The starting design is a 63-residue minibinder of three helices, set against an NAD(P)-dependent oxidoreductase from Clostridioides. The target sequence may represent a single domain of that enzyme.

Target: MINIHQSNCLVLGYGRCAQILAKKLYALDANVCVGARNNDARSTANAFGYSSISLSQLDEKLLQFDYIFNTIPECILTKERLEKVSQEVTIIDIASSPGGVDYSVVKEAGINATLCLGLPGKYSPKTSGEILVNAIENIINERRD

Starting design: MSEEERNAEGLRVLLALYLVYRESPDIDPERMERVADDAFEEEFDTDDPLVRRARRLFRRALR

The predicted pose of the binder on its target:
Amino acid sequence: MINIHQSNCLVLGYGRCAQILAKKLYALDANVCVGARNNDARSTANAFGYSSISLSQLDEKLLQFDYIFNTIPECILTKERLEKVSQEVTIIDIASSPGGVDYSVVKEAGINATLCLGLPGKYSPKTSGEILVNAIENIINERRD
Amino acid sequence: MSEEERNAEGLRVLLALYLVYRESPDIDPERMERVADDAFEEEFDTDDPLVRRARRLFRRALR
Repeated sequence: MINIHQSNCLVLGYGRCAQILAKKLYALDANVCVGARNNDARSTANAFGYSSISLSQLDEKLLQFDYIFNTIPECILTKERLEKVSQEVTIIDIASSPGGVDYSVVKEAGINATLCLGLPGKYSPKTSGEILVNAIENIINERRD
Repeated sequence: MSEEERNAEGLRVLLALYLVYRESPDIDPERMERVADDAFEEEFDTDDPLVRRARRLFRRALR
């Protein structure tokens, strides 16, 4: 596994969740790149010291990333794109279910990709928070056994 | 964005940071705790019982 320190991290999207995540990855000394569709998002990311790419550049840029974090609630990492990632990539998908990765091919491709218990976007924010905390507790308790 | 929406977004980030901690070698757990705590102090209502519970679980998980 590649140490997050000085790793090349791609954050897909630049909404609230992605902005917080990018800031925390930067605080962990990662090289943060933001992939976003619109110019305003990319310009804002650049102003915070991150590099940025458009989503149209993904096909040619995906290989360079050690970590890919997805916040986009559409399948952005398609089968074709998953063929272009590094074989050693770690993909962490925190988008709402069903997430932004084509999970039907992830296992056969040998790609390390995890959907972090994505919740349907239809749940209220309070219910989503309660479900997330319970999920975190369950994950932690499984390790303690 | 409502307070509840902000808290839910923060919890998604916390889970992502936990998975980074698990996947990445040699992360100092005290550093990871500070990084997560800074996010909560900056972005969320830290008096919310749900947020307080999540922070305790995260700290426990880093040990």

Binder helix 1 lies across a largely nonpolar surface that includes target I20, I92, I94 and L132, and the following loop meets the target's N-terminus. Helix 2 runs beside the target helix bearing R16, K23 and K24, while helix 3 rests on target V133, E137 and I140. All structures and effects described here come from computational prediction of the interface, not from measurement. Each variant is made from the working design, the best one so far.

L11N/R12I, in helix 1, is predicted to be deleterious. Binder L11 touches target G129, L132 and V133, whereas asparagine keeps only L132. Isoleucine at position 12 lies against target I94 but cannot reproduce arginine's hydrogen bond to its backbone. The lost bond or the placement of a polar amide on a nonpolar patch could be responsible, and the starting design is kept.

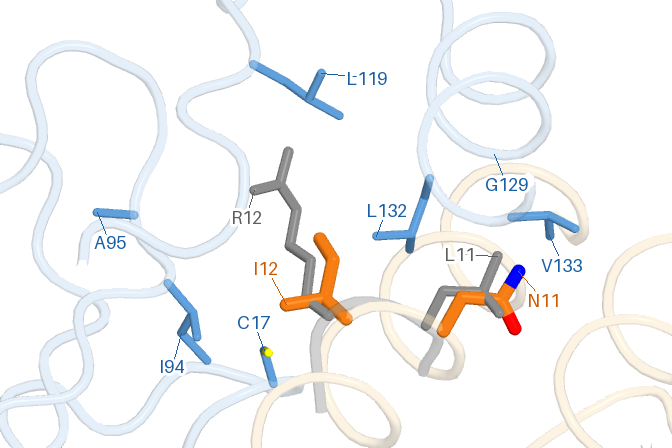
L11N/R12I near target I94, G129, L132 and V133, with old side chains in gray, new ones in orange and target residues in blue. The close-ups each come from a single predicted structure, whose polar contacts are dashed; the description keeps to bonds found in a majority of the models.

The predicted effect of E23K/I27L is neutral. At the end of helix 1, residue 23 trades target M1 for T90, while leucine in the loop preserves the contact with target I4. Charge reversal at position 23 appears tolerable, but neither edit is adopted.

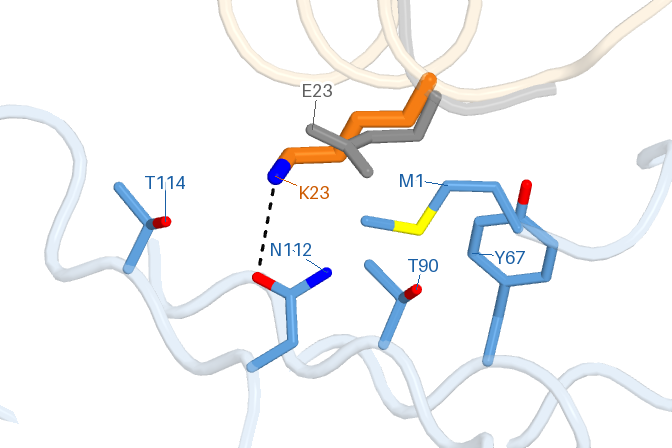
E23K beside target M1, T90 and N112.

V20G/E23M is predicted to be strongly deleterious. Binder V20, in helix 1, fits against target I4 and F69; glycine gives up both and only grazes target Y67 and I92. Methionine reaches target T90, N112 and T114, but binder P25 loses its hold on the target's N-terminus. Glycine is the likelier cause, since it removes a nonpolar side chain and tends to destabilize helices. The variant is discarded.

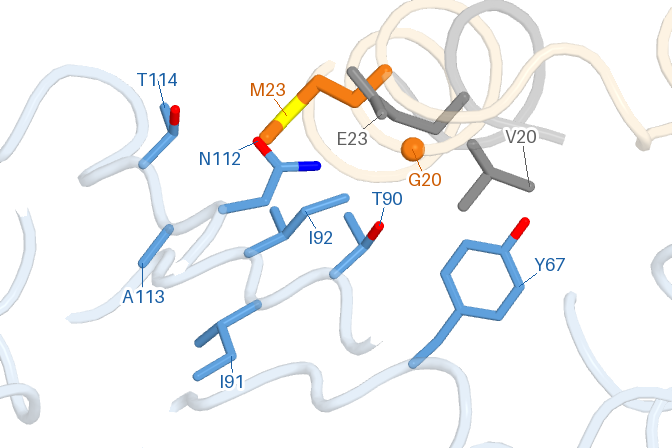
V20G/E23M with target Y67, T90, I92, N112 and T114.

For E9D/L19Q, both in helix 1, the prediction is beneficial. The shorter aspartate settles against target C17, which glutamate hardly touches, and glutamine retains leucine's contacts with target I92 and C116. Elsewhere, binder R6 and R60 gain backbone hydrogen bonds to target R16 and R144, respectively. The benefit may reflect a small adjustment in how the binder sits, although neither edit can be credited alone. This variant becomes the working design.

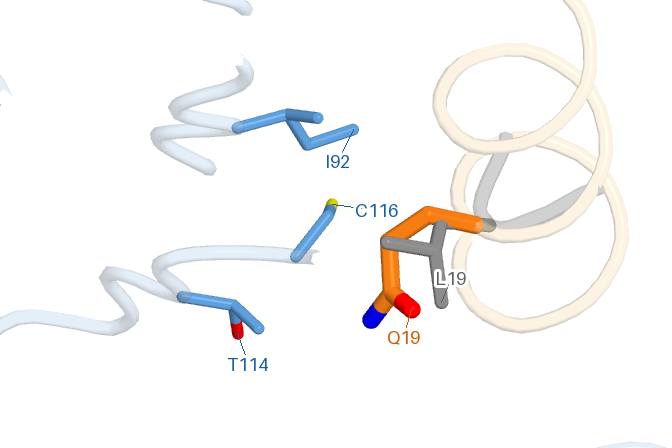
L19Q beside target I92, T114 and C116.

L17V/Y21F, also in helix 1, has a strongly deleterious predicted effect. Binder L17 rests on target K24, but valine scarcely reaches it. Phenylalanine loses the faint contact of binder Y21 with target R143, and binder A16 separates from target I94. Valine's shorter reach and lower helix propensity offer a plausible explanation, though the missing tyrosine hydroxyl may matter too. Both edits are dropped.

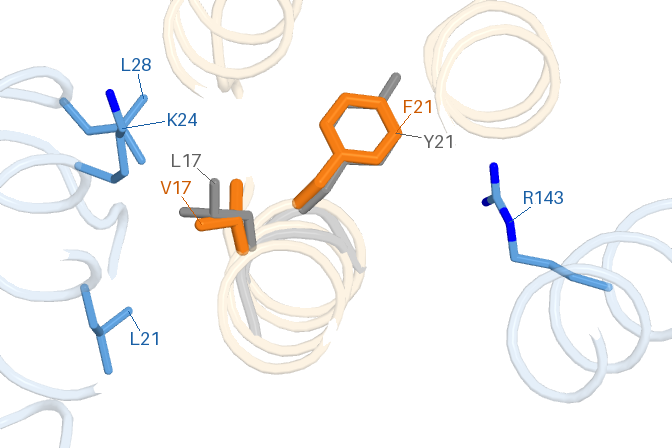
L17V/Y21F with target L21, K24, L28 and R143.

D26E/R60M is predicted to be neutral. Either acid at loop position 26 only brushes target N3. In helix 3, methionine gives up a backbone hydrogen bond to target R144 but also removes a positive charge from beside that arginine, so the two effects may cancel. The working design is unchanged.

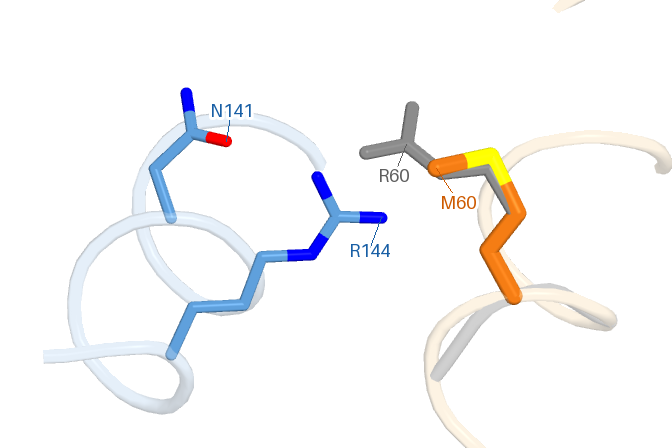
R60M near target N141 and R144.

With M32W/R53N, the predicted outcome is strongly deleterious. Tryptophan in helix 2 still meets target L28. In helix 3, however, binder R53 lies on target V133, hydrogen-bonds to N134 and forms a salt bridge with E137, and the short, uncharged asparagine retains only a trace of the V133 contact. That loss could explain the result, as could displacement by the bulky tryptophan, since contacts along helix 1 also shift. Neither edit is kept.

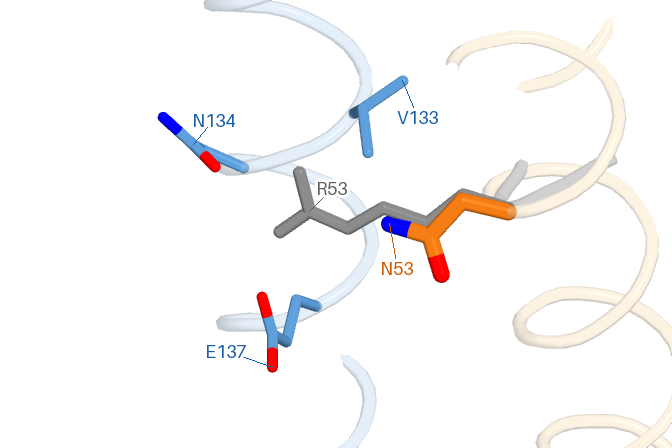
R53N facing target V133, N134 and E137.

E5R/L17A, in helix 1, is predicted to be strongly deleterious. Residue 5 touches target P125 before and after, but alanine at position 17 loses target K24 and finds no stable replacement. Binder A16 and Q19 also come away from target I94 and I92, respectively. Together with the L17V variant, this suggests that leucine helps seat the middle of the helix. The pair is set aside.

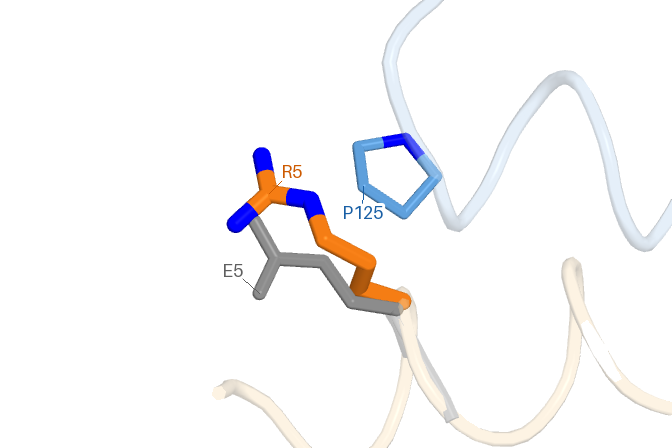
E5R beside target P125.

The prediction for L17F/E42L is strongly deleterious. In the working design, binder L17 touches target K24, and binder E42 in helix 2 forms salt bridges with target K23 and K24. The variant cannot be placed reliably on the target, so its contacts are unknown. Leucine cannot supply the charge pairing and a rigid ring may fit poorly at position 17, but these explanations remain conjecture. The working design stands.

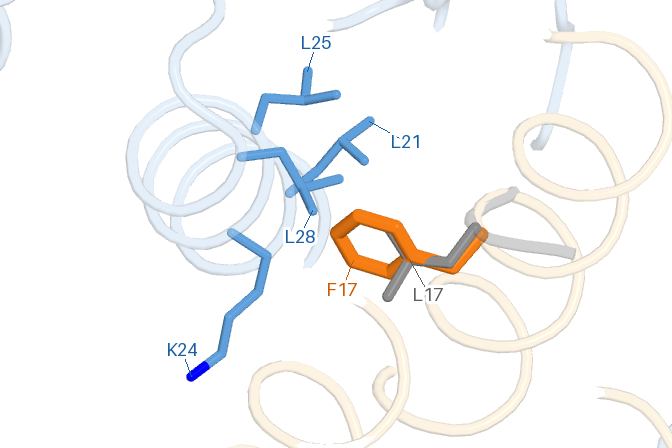
L17F with target L21, K24, L25 and L28.

A16M/D26I is predicted to be strongly deleterious. In helix 1, alanine touches only target I94, whereas methionine also reaches target L21, F69, I92 and C116. Isoleucine in the loop, replacing a nearly detached aspartate, spreads over the target's N-terminus and Y67. Yet binder R6 and Y18 lose hydrogen bonds to target R16 and R143, and binder R12 leaves target L132. Added bulk may therefore create local contacts at the expense of the overall fit. The edits are not retained.

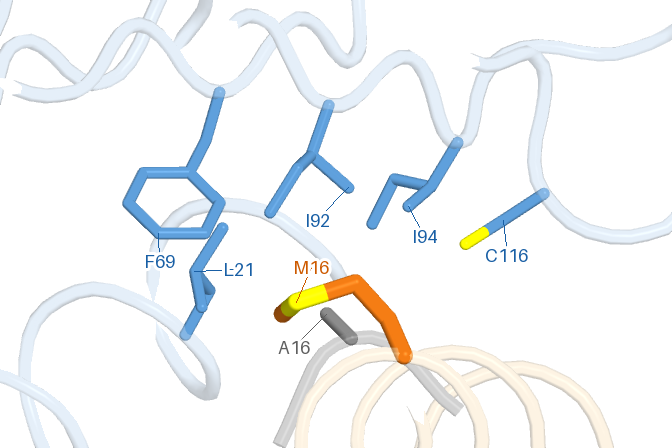
A16M among target L21, F69, I92, I94 and C116.

A beneficial effect is predicted for M1P/L11A. Proline at the binder's N-terminus releases target R16, and alanine in helix 1 keeps target L132 while giving up G129 and V133. Binder E4 and E5 leave target P125, but binder N7 gains contact with target S128, and binder R12 forms a hydrogen bond to target S96. The smaller residues may let the helix settle differently. Because L11N sheds the same contacts, the earlier L11N/R12I result more likely reflects asparagine's polarity or the loss of arginine. M1P and L11A both join the working design.

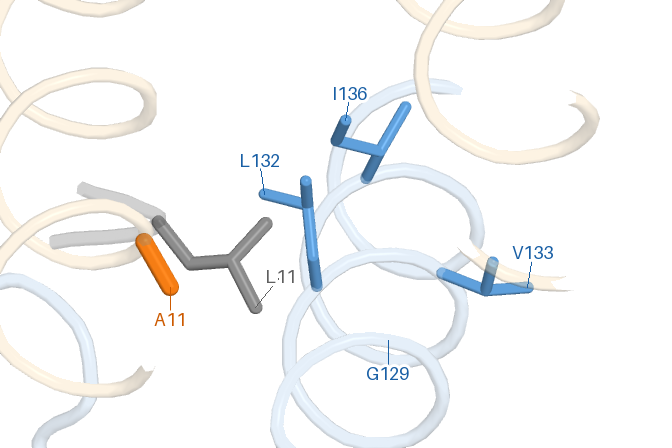
L11A near target G129, L132, V133 and I136.

N7Y/A39L is predicted to be beneficial. In helix 1, tyrosine gives up asparagine's hydrogen bond to target S128 but lies across both S128 and G129, while binder E3 now hydrogen-bonds to that serine. In helix 2, leucine keeps alanine's contact with target K24 and extends to target I20. A flat ring suits the exposed surface at a glycine, and leucine suits an isoleucine neighbour, so either edit may contribute. Both are carried forward.

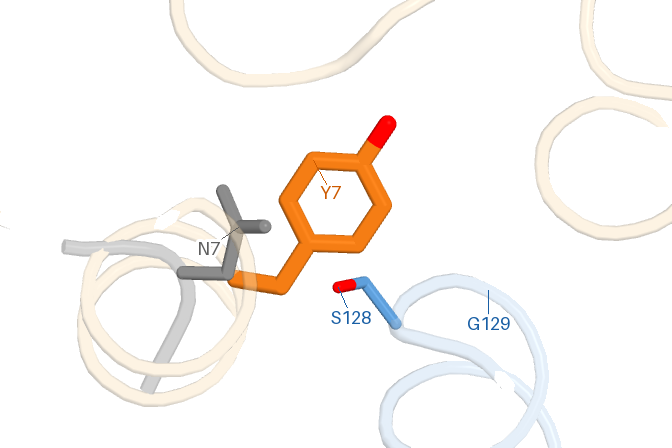
N7Y against target S128 and G129.

E23R/E43Q gives a neutral prediction. Residue 23 exchanges its contacts with target T90 and N112 for a hydrogen bond to target T114. Glutamine in helix 2 stays on target I20 but loses the salt bridge to target R16, which thus seems dispensable here. The working design remains as it is.

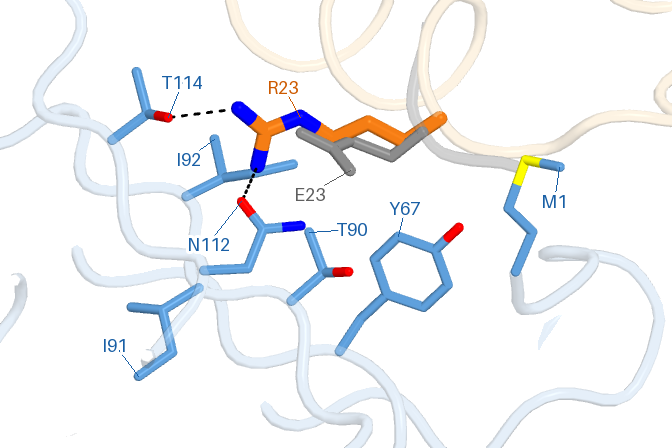
E23R near target T90, N112 and T114.

I27V/E43Q is predicted to be neutral as well. The salt bridge to target R16 again disappears, and the smaller valine in the loop makes only marginal contact with target I4. A second neutral result for E43Q, with a different partner, strengthens the inference that this charge pair contributes little. Neither edit is taken up.

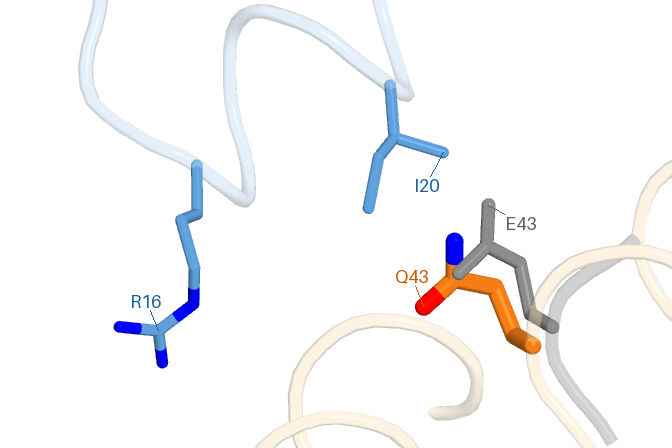
E43Q beside target R16 and I20.

The combination E23R/I27V is also neutral in prediction. Arginine leaves target T90, touches target M1 and hydrogen-bonds to target N112 and T114, while valine again loosens the contact with target I4. Threonine and asparagine can both donate and accept hydrogen bonds, which may explain why this target patch accommodates either charge. The variant is not adopted.

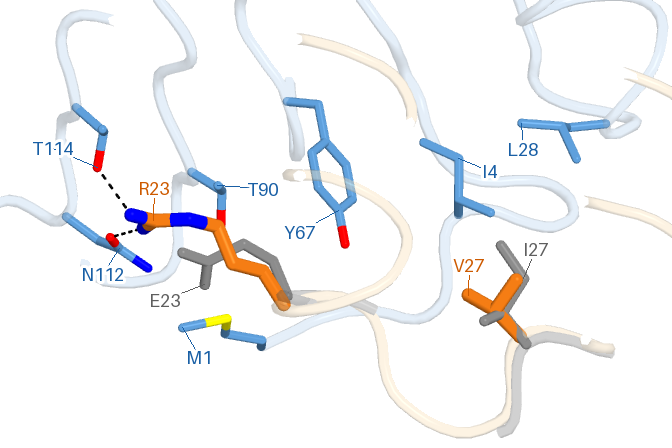
E23R/I27V with target M1, I4, T90, N112 and T114.

L39W/E43M, in helix 2, is predicted to be strongly deleterious. Tryptophan touches target I20 and K24 just as leucine does, and methionine keeps target I20 while losing the salt bridge to target R16. The contacts alone do not explain the result, since the E43Q variants tolerate that loss. Tryptophan may be too large for the site, although an effect of methionine cannot be excluded. The working design keeps L39 and E43.

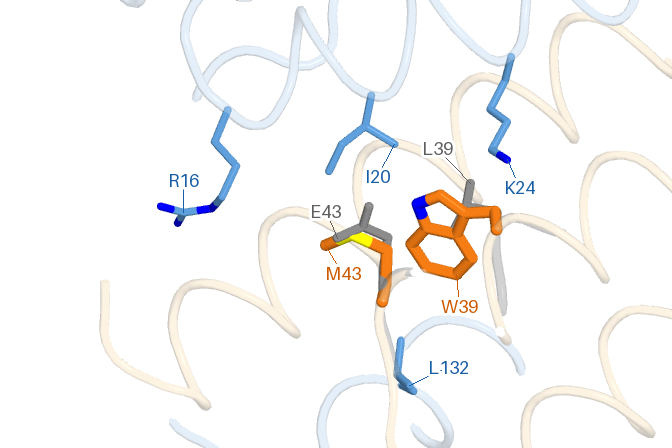
L39W/E43M near target R16, I20 and K24.

For F44A/L50K, the predicted effect is neutral. Alanine in the loop before helix 3 largely withdraws from target L132, which binder Y7 now reaches, perhaps in compensation. Lysine in helix 3 preserves leucine's contacts with target G129, E130 and V133, presumably through the hydrocarbon part of its side chain. These edits are left out.

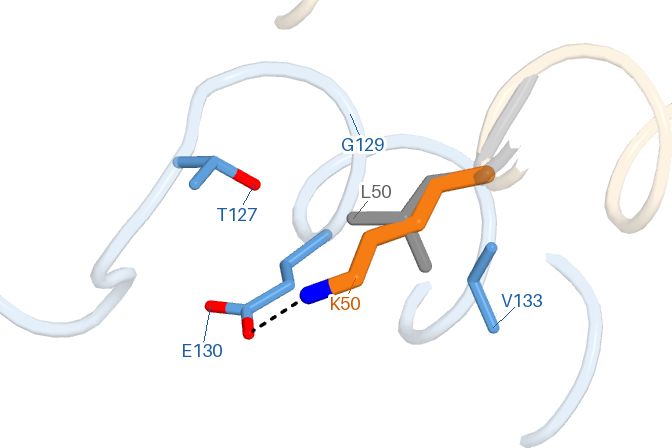
L50K beside target G129, E130 and V133.

L15A/I27V is predicted to be neutral. Alanine in helix 1 retains target I139 but loses target C116 and G118, and valine only skims target I4. A new contact between binder L14 and target I136 may offset the lost packing. The working design is unchanged.

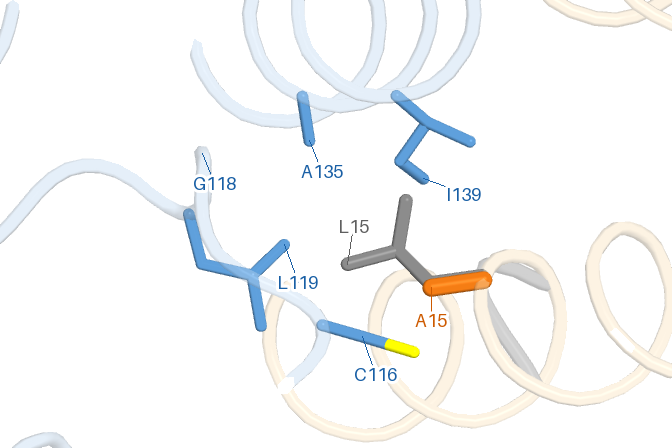
L15A with target C116, G118 and I139.

The best design overall carries M1P/N7Y/E9D/L11A/L19Q/A39L. It is predicted to be a large improvement on the starting design, and its interface is modelled with confidence.

Final design: PSEEERYADGARVLLALYQVYRESPDIDPERMERVADDLFEEEFDTDDPLVRRARRLFRRALR

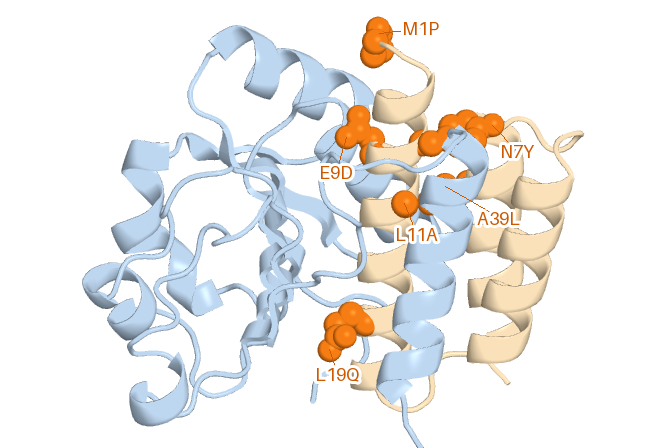
The final complex, with the target in pale blue, the binder in pale orange and side chains that differ from the start as orange spheres.

The predictions favor a binder whose first helix fits the target closely with side chains of moderate size, although the paired edits make each individual assignment an inference. Along this helix they favor a small A16 against target I94, leucine at position 17 against target K24, and V20 on target I4 and F69, with binder R12 hydrogen-bonding to target S96 and the I94 backbone. Binder Y7, D9, A11 and Q19 belong to the preferred combination, together with P1. On helix 2, the favored arrangement has an aliphatic L39 over target I20 and K24 and an acidic E42 beside target K23 and K24. On helix 3, it has a long, basic R53 reaching target E137.

Binder positions 23, 27, 44, 50 and 60 appear more permissive, as do alanine at 15 and glutamine at 43. The predictions disfavor variants that put glycine at 20, shorten or enlarge L17, remove the charge of R12, E42 or R53, or introduce bulk such as methionine at 16 or tryptophan at 32 or 39, even where the larger side chain touches more of the target.